# Tuning a minibinder against a bacterial response regulator

The target is a response regulator from the Geobacteraceae, or possibly one domain of it. Its binding site is mostly helical, with acidic and basic side chains flanking an exposed tryptophan.

Target sequence: MDNLSVLLVEDNVDDEWLALRALRKAGMQEVAVVRDGCEAISWLSSAARNVTVLPDLVLLDLKLPKMDGVEVLRKLRSEAATSRLNVVIVSSSEEPHVLATCRSLGVLGCFQKPLTTQSLSSILQLLPGPVEGAVAV

The starting minibinder, 90 residues long: SMTIEDYIEDFQELLDRGGLNSAQAALLREIVRFLREQARQGQARLSPEAKERLERLAARFEEEVRKNPISKSAKRALIVLKEAIEELSQ

A model of the two together, with the target as the first chain:
């Protein structure tokens, strides 16, 4: 658990600072940051091609420049290599139909900004546990 | 879980970044000094009396942030301070 990798998709420097603080306090040492939806897709596509390792968790803002977060989520779900990524929405916007769309696309949860140590603790509890039988006895 | 030392580290970082006016910085330094004293006394959590004192300092800090809301460090500190009061009082 101490070596979970996280991709933070966030264009606002204050929200980024708060998120990185919460992640650091939780002991997350492998954190990458991208600041728009196109960069998020490019980063995740490169990881899927084994250039890097896919993250254990994507923290996704919905209001992003270039490609908004719902569009990012749709693209990730449409590609086999990224369709099962653990995605959590962290957003200030809460139109009910937007949240319903995100849930239909299989996000683990939706959380309000700001990201705090408490909300991150809740997010981490949503992650699937270790896969049984994947660890040699 | 967060310790008193974790919050001291956060507030010190925000003081070091600058951008607080003199009243905001003075109050945040007072908050840091208070937390350091609690930690030196071996406190893992705040007593009810210490919580009340921290809440009074936080209210003064929040008022100074409201008066001059431009500082990023002050706004970040206020968010962290509200978290600290809740976490350290459990």
């Amino acid at each position: 658990m101490d070596n979970l990798s996280v991709l933070l998709v966030e264009d606002n420097v204050d929200d980024e600072w708060l998120a990185l603080r919460a992640l650091r306090k939780a002991g997350m040492q492998e954190v990458a940051v991208v600041r728009d939806g196109c960069e998020a897709i490019s980063w995740l596509s490169s990881a899927a091609r084994n250039v890097t390792v896919l993250p254990d968790l994507v923290l996704l803002d919905l209001k992003l420049p270039k490609m908004d977060g719902v569009e990012v989520l749709r693209k990730l779900r449409s590609e086999a290599a990224t369709s099962r990524l653990n995605v959590v929405i962290v957003s200030s916007s809460e139109e009910p139909h937007v949240l319903a769309t995100c849930r239909s696309l299989g996000v683990l949860g939706c959380f309000q900004k700001p990201l705090t140590t408490q909300s991150l603790s809740s997010i981490l509890q949503l992650l699937p546990g270790p896969v049984e039988g994947a660890v040699a006895v | 879980s967060m310790t008193i030392e974790d919050y001291i580290e956060d507030f010190q970082e925000l003081l070091d970044r600058g951008g607080l006016n003199s009243a905001q910085a003075a109050l945040l330094r007072e908050i840091v000094r208070f937390l350091r004293e609690q930690a030196r006394q071996g406190q893992a959590r705040l007593s009810p009396e210490a919580k009340e004192r921290l809440e009074r300092l936080a209210a003064r800090f929040e008022e100074e942030v409201r008066k001059n809301p431009i500082s990023k460090s002050a706004k970040r500190a206020l968010i962290v301070l509200k978290e600290a009061i809740e976490e350290l009082s459990q």

All structures and binding outcomes here are computed predictions, not measurements.

The binder starts with helices 1 and 4 against the target's Asp14, Trp17, Leu18, Arg21 and Lys25. Each mutant is made from, and compared with, the best design so far, called the parent.

## 1. Glu83Tyr

Glu83, on binder helix 4, forms a salt bridge with target Arg21 and a hydrogen bond with Thr117. With tyrosine in its place, the design is less likely to bind, by the model, and the parent stays. The mutant has no reliable pose. A likely cause is that tyrosine, though able to hydrogen bond, offers the arginine no negative charge.

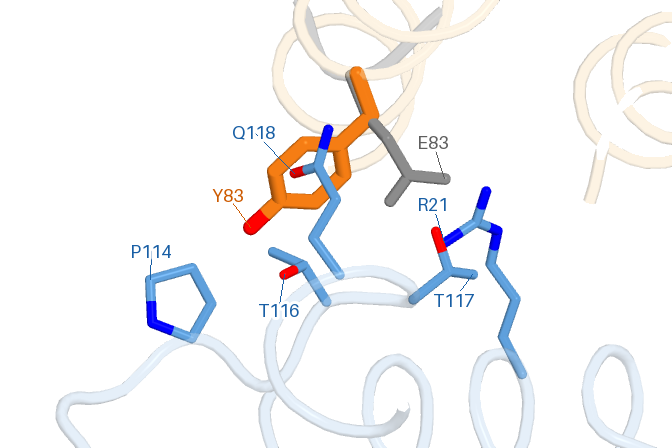
Glu83Tyr laid onto the parent's pose, with the old side chain in gray, the new in orange, and target Arg21, Pro114, Thr116, Thr117 and Gln118 in blue. Only one of the repeated predictions is pictured each time, with dashes for its possible hydrogen bonds; a bond that most other predictions lack is treated as absent in the text.

## 2. Leu14Met

Leu14 on binder helix 1 rests against the target's Trp17. Changing it to methionine is expected to reduce affinity, so leucine stays. The model cannot place this mutant with confidence. Both side chains are hydrophobic, which suggests that leucine's compact, branched shape matters against the ring.

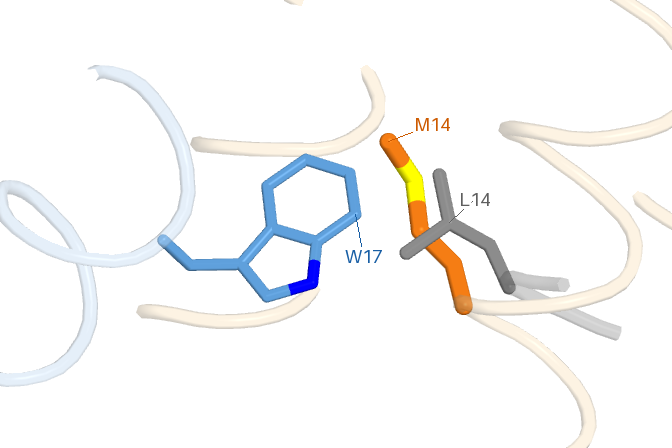
Leu14Met beside target Trp17.

## 3. Val80Ser

Serine replaces Val80, a helix 4 residue that touches target Trp17 and Arg21. This mutant is expected to be a weaker binder and is set aside. No dependable pose emerges, plausibly because a small polar group is a poor cover for the tryptophan ring and the arginine's hydrocarbon stem.

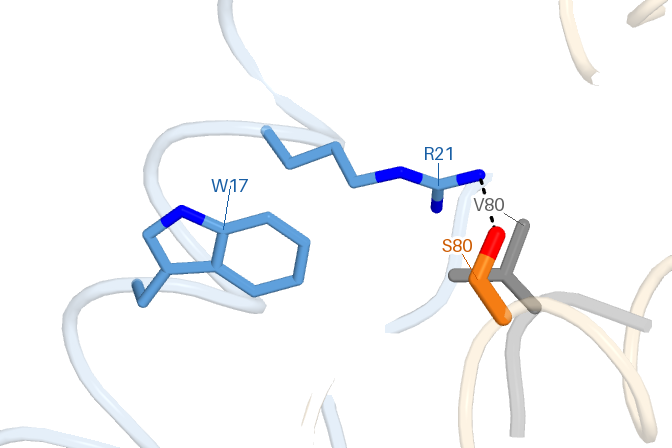
Val80Ser with target Trp17 and Arg21.

## 4. Met2Gln

Met2, in the loop at the binder's N-terminus, lies against target Lys25 and Thr117. By the model, glutamine here makes binding less likely, and the parent is kept. The pose becomes uncertain. Glutamine may give up methionine's nonpolar contact without adding a charge to attract the lysine.

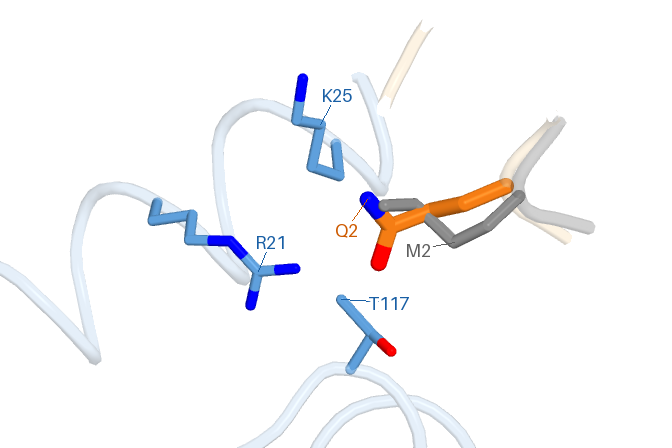
Met2Gln laid onto the parent's pose, near target Arg21, Lys25 and Thr117.

## 5. Glu13His

On helix 1, Glu13 hydrogen bonds to target Trp17 and forms a salt bridge with Arg24. The histidine mutant is expected to be a far stronger binder, and it becomes the parent.

His13 keeps a hydrogen bond to Trp17 and also packs against it, and the binder shifts. Binder Asp10 now reaches Trp17, while binder Arg17 and Arg76 gain salt bridges to target Asp14 and Asp15, respectively. In exchange, binder Glu9 and Asp10 lose their bridges to Lys25, and Met2 leaves Thr117. The benefit probably combines better coverage of the tryptophan with new pairing at the acidic patch.

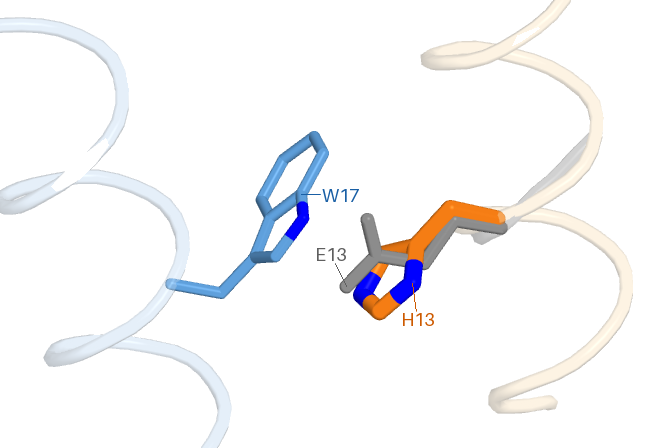
Glu13His beside target Trp17, with the old binder laid onto the new pose.

## 6. Ile79Ala

In the shifted pose, Ile79 on helix 4 touches the target's loop residues Pro114 and Thr116. Trimming it to alanine is expected to enhance affinity, and the substitution is carried forward. Ala79 retains only the Pro114 contact. A smaller side chain may let the helix settle more comfortably against the loop, and alanine also favors helix formation.

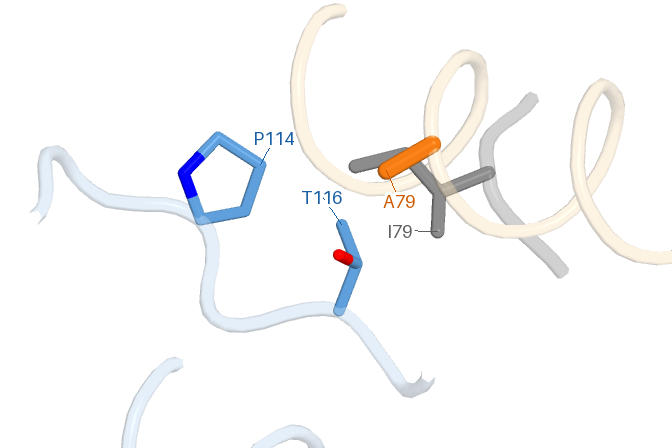
Ile79Ala with target Pro114 and Thr116.

## 7. Arg76Asn

Arg76 on helix 4 hydrogen bonds to target Asn12, lies against Asp14 and Leu18, and pairs with Asp15. Asparagine here gives what is expected to be a weaker binder, so arginine stays. Asn76 touches only Leu18. Binder Lys72 picks up Asn12 and a salt bridge to Asp15, but this apparently cannot replace arginine's combination of reach, charge and hydrogen bonding.

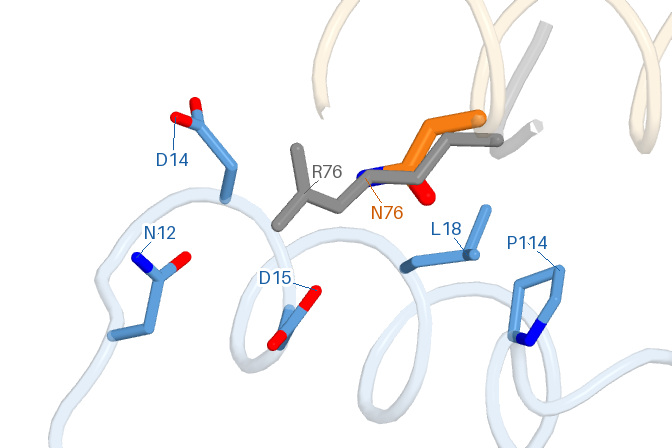
Arg76Asn among target Asn12, Asp14, Asp15, Leu18 and Pro114.

## 8. Gln90Asn

The binder's C-terminal Gln90 has no lasting contact with the target. Shortening it to asparagine leaves predicted affinity about the same, and the parent is retained. Asn90 also stays clear of the target. Binder Glu87 gains a contact with target Lys25, with no evident benefit.

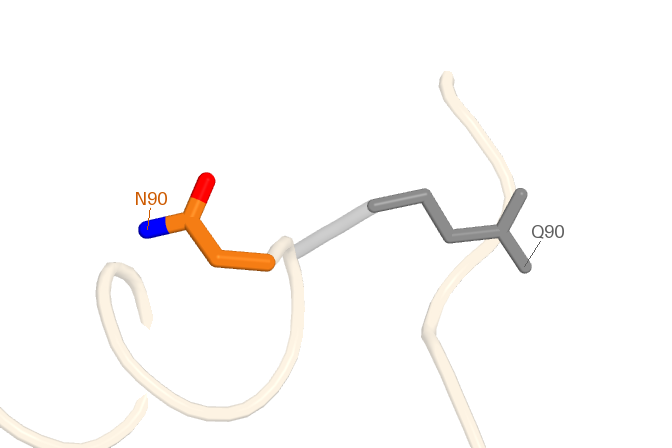
Gln90Asn, with the old binder laid onto the new pose and no target residue close enough to draw.

## 9. Val65Ala

Alanine replaces Val65 on helix 3, a residue with no steady partner on the target. The mutant is about as likely to bind as the parent, by the model, and is not adopted. Ala65 finds no partner either, which probably explains the indifference.

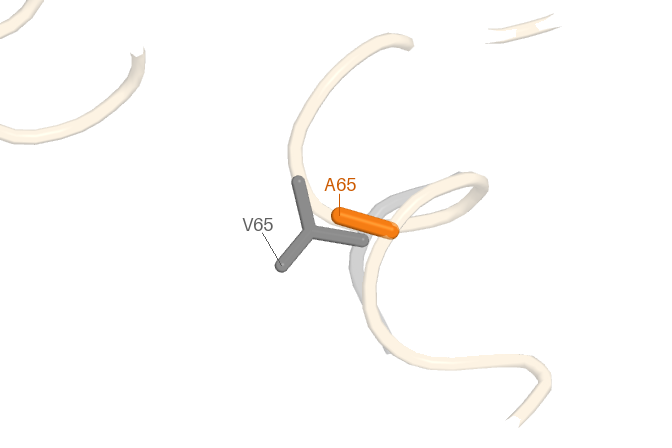
Val65Ala, with no target residue within drawing range.

## 10. Arg76Trp

Tryptophan takes the place of binder Arg76, which engages target Asn12, Asp14, Asp15 and Leu18. The substitution is expected to reduce affinity sharply and is dropped. The model finds no convincing pose. Like asparagine, tryptophan lacks the positive charge, and its rigid bulk may also fit badly in this polar corner.

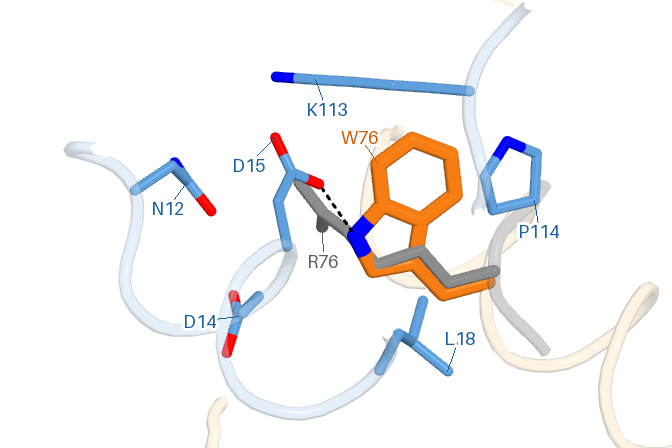
Arg76Trp with target Asn12, Asp14, Asp15, Leu18, Lys113 and Pro114.

## 11. Gln43Arg

Gln43 sits in a binder loop and makes no regular contact with the target. With arginine there, expected affinity is essentially unchanged, so the parent stands. Arg43 does not engage the target, suggesting that added charge does little without a partner nearby.

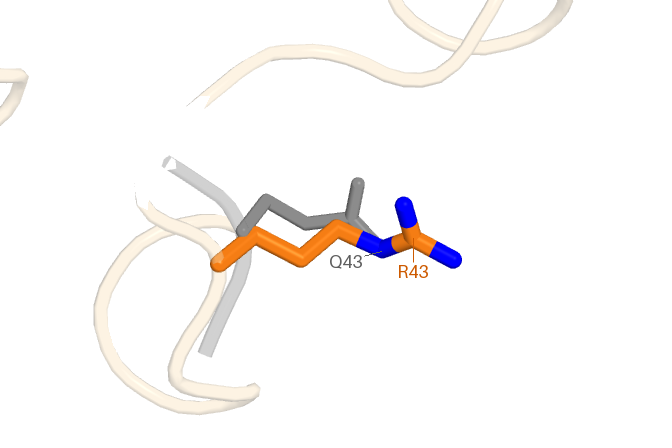
Gln43Arg, with no target residue near enough to show.

## 12. Ala84Leu

Ala84 lies on helix 4 but has no persistent contact with the target. Leucine makes the design more likely to bind, by the model, and this mutant becomes the parent. Leu84 makes no steady target contact either, although binder Met2 now touches target Arg21. The effect may be indirect, through packing within the binder, but the contacts do not settle it.

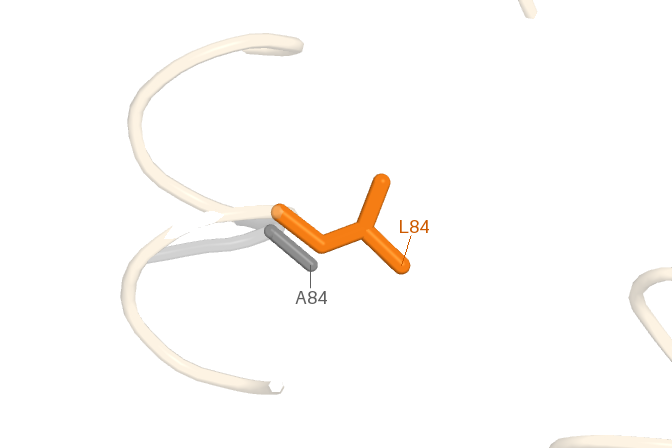
Ala84Leu, with no target residue close enough to appear.

## 13. Glu83Val

Binder Glu83 now forms salt bridges with both target Arg21 and Lys25, and packs against Lys25 and Thr117. The valine mutant is expected to be a much weaker binder and is discarded. It has no trustworthy pose. Short and uncharged, valine can make neither bridge, which is the probable cost.

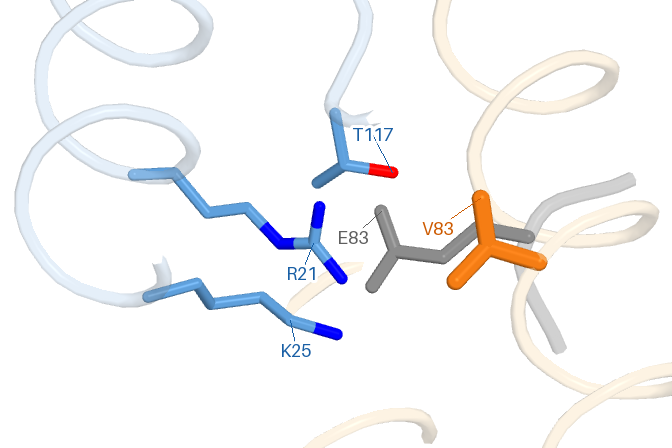
Glu83Val laid onto the parent's pose, with target Arg21, Lys25 and Thr117.

## 14. Glu83Tyr

Tyrosine is tried again at binder position 83, this time in a parent whose glutamate pairs with both Arg21 and Lys25 of the target. By the model, binding is far less likely, and Glu83 remains. Again the pose is unresolved. With both a small and a large neutral residue faring poorly, the missing charge is the simplest explanation.

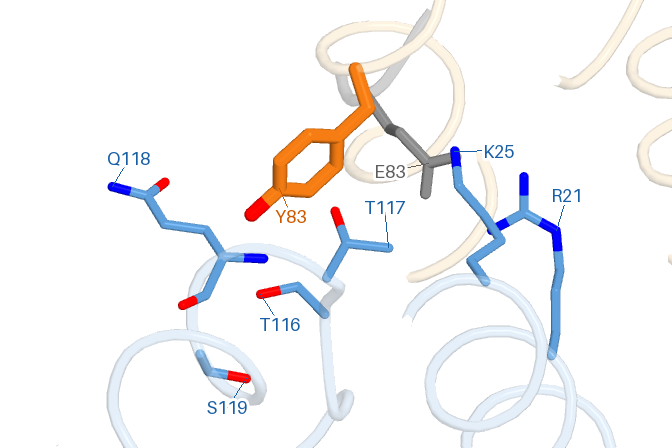
Glu83Tyr laid onto the parent's pose, near target Arg21, Lys25 and Thr116 through Ser119.

## 15. Leu14Phe

Binder Leu14, still against target Trp17, becomes phenylalanine. A large reduction in affinity is expected, so the parent is kept.

Phe14 contacts target Asp14 and Leu18 instead of Trp17, and the binder moves. Its N-terminal residues gain contacts with Lys25 and Thr117, but binder Asp10 leaves Trp17, Val80 leaves Arg21, and Glu83 loses its bridge to Lys25. Together with the methionine result, this suggests that the position needs leucine's shape as well as its hydrophobicity.

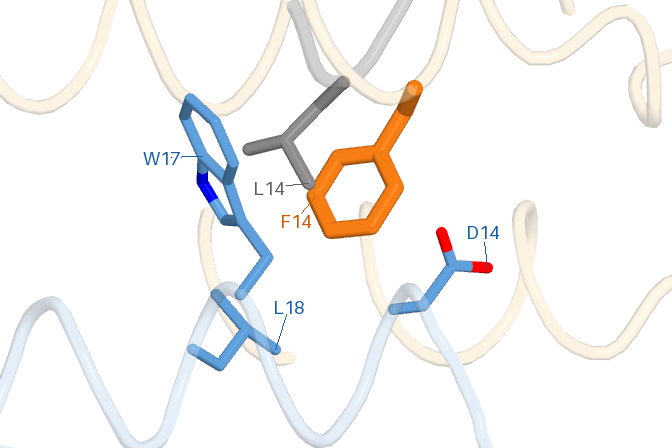
Leu14Phe with target Asp14, Trp17 and Leu18.

## 16. Glu87Lys

Glu87 on helix 4 forms a salt bridge with target Lys25, and lysine reverses its charge. The result is expected to be a far weaker binder and is not kept.

Lys87 only grazes target Gln118, and the pose shifts. New contacts appear, including a bridge from binder Asp10 to Lys25, but Asp10 comes off Trp17, Met2 off Arg21, and binder Arg17 stops packing against Asp14. Repulsion between the two lysines plausibly drives the rearrangement.

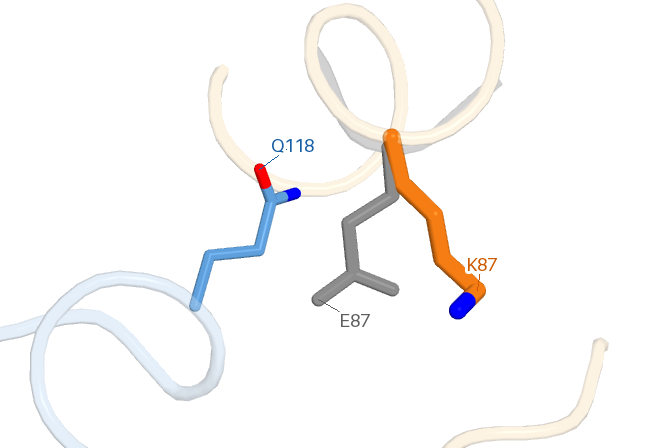
Glu87Lys near target Gln118, with the old binder laid onto the new pose.

## 17. Met2Glu

Glutamate replaces binder Met2, which now leans on target Arg21 and Lys25. The model rates the mutant about equally likely to bind, and methionine stays. Glu2 loses Arg21 but still touches Lys25 and adds a salt bridge to it. That bridge may offset the lost packing as glutamine could not, though glutamine was tried in a different parent.

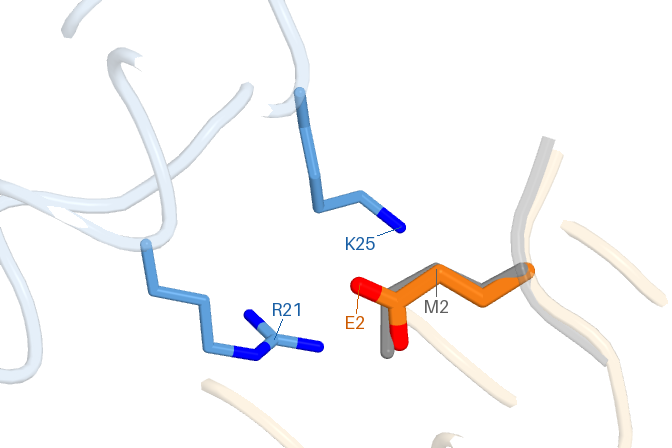
Met2Glu with target Arg21 and Lys25.

## 18. Glu87Asp

Binder Glu87, paired with target Lys25, is shortened by one carbon to aspartate. Little change in affinity is expected, and the parent stays. Asp87 keeps the salt bridge. Set beside the lysine mutant, this suggests that charge matters more than length here.

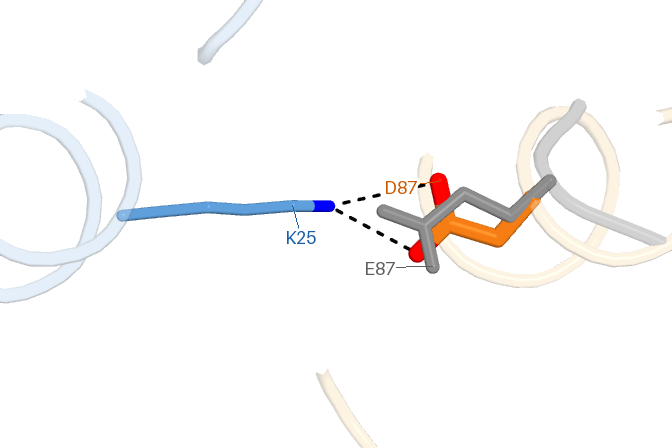
Glu87Asp beside target Lys25.

## What this target wants from a binder

The best design is mutant 12, which carries Glu13His, Ile79Ala and Ala84Leu. It is expected to be a far stronger binder than the starting design, and its interface is predicted with confidence.

Final sequence: SMTIEDYIEDFQHLLDRGGLNSAQAALLREIVRFLREQARQGQARLSPEAKERLERLAARFEEEVRKNPISKSAKRALAVLKELIEELSQ

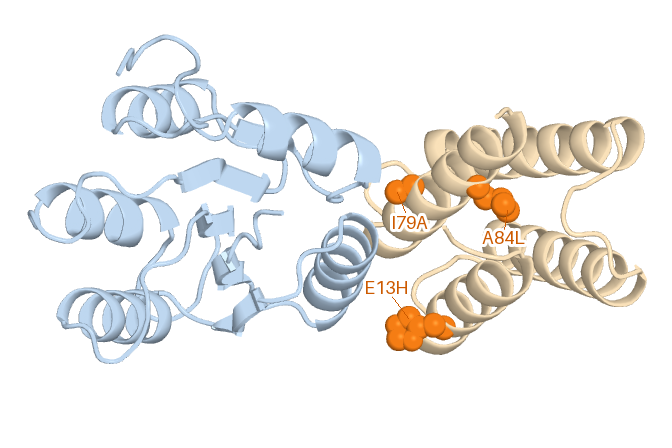
The final complex, with the target in pale blue, the binder in pale orange, and side chains that differ from the start as orange spheres.

The predictions favor a closely fitted cover for the target's Trp17, supplied by binder Asp10, His13 and Leu14. Histidine does much better than glutamate at position 13, and leucine is preferred to methionine or phenylalanine at 14. Nearby, nonpolar Val80 rests on target Arg21 and is favored over serine.

On either side, they favor complementary charge. Binder Arg17 and Arg76 meet the target's Asp14 and Asp15, while binder Asp10, Glu83 and Glu87 meet its basic patch of Arg21 and Lys25. Either acid serves at position 87, and position 2 accepts methionine or glutamate. A small alanine suits position 79, opposite target Pro114, and leucine at 84 helps for reasons that remain unclear.

The changes to avoid, by the model, are neutral replacements for Arg76 or Glu83, a positive charge at 87, and a reshaped side chain at 14. The substitutions tried away from the interface, at binder positions 43, 65 and 90, make little predicted difference.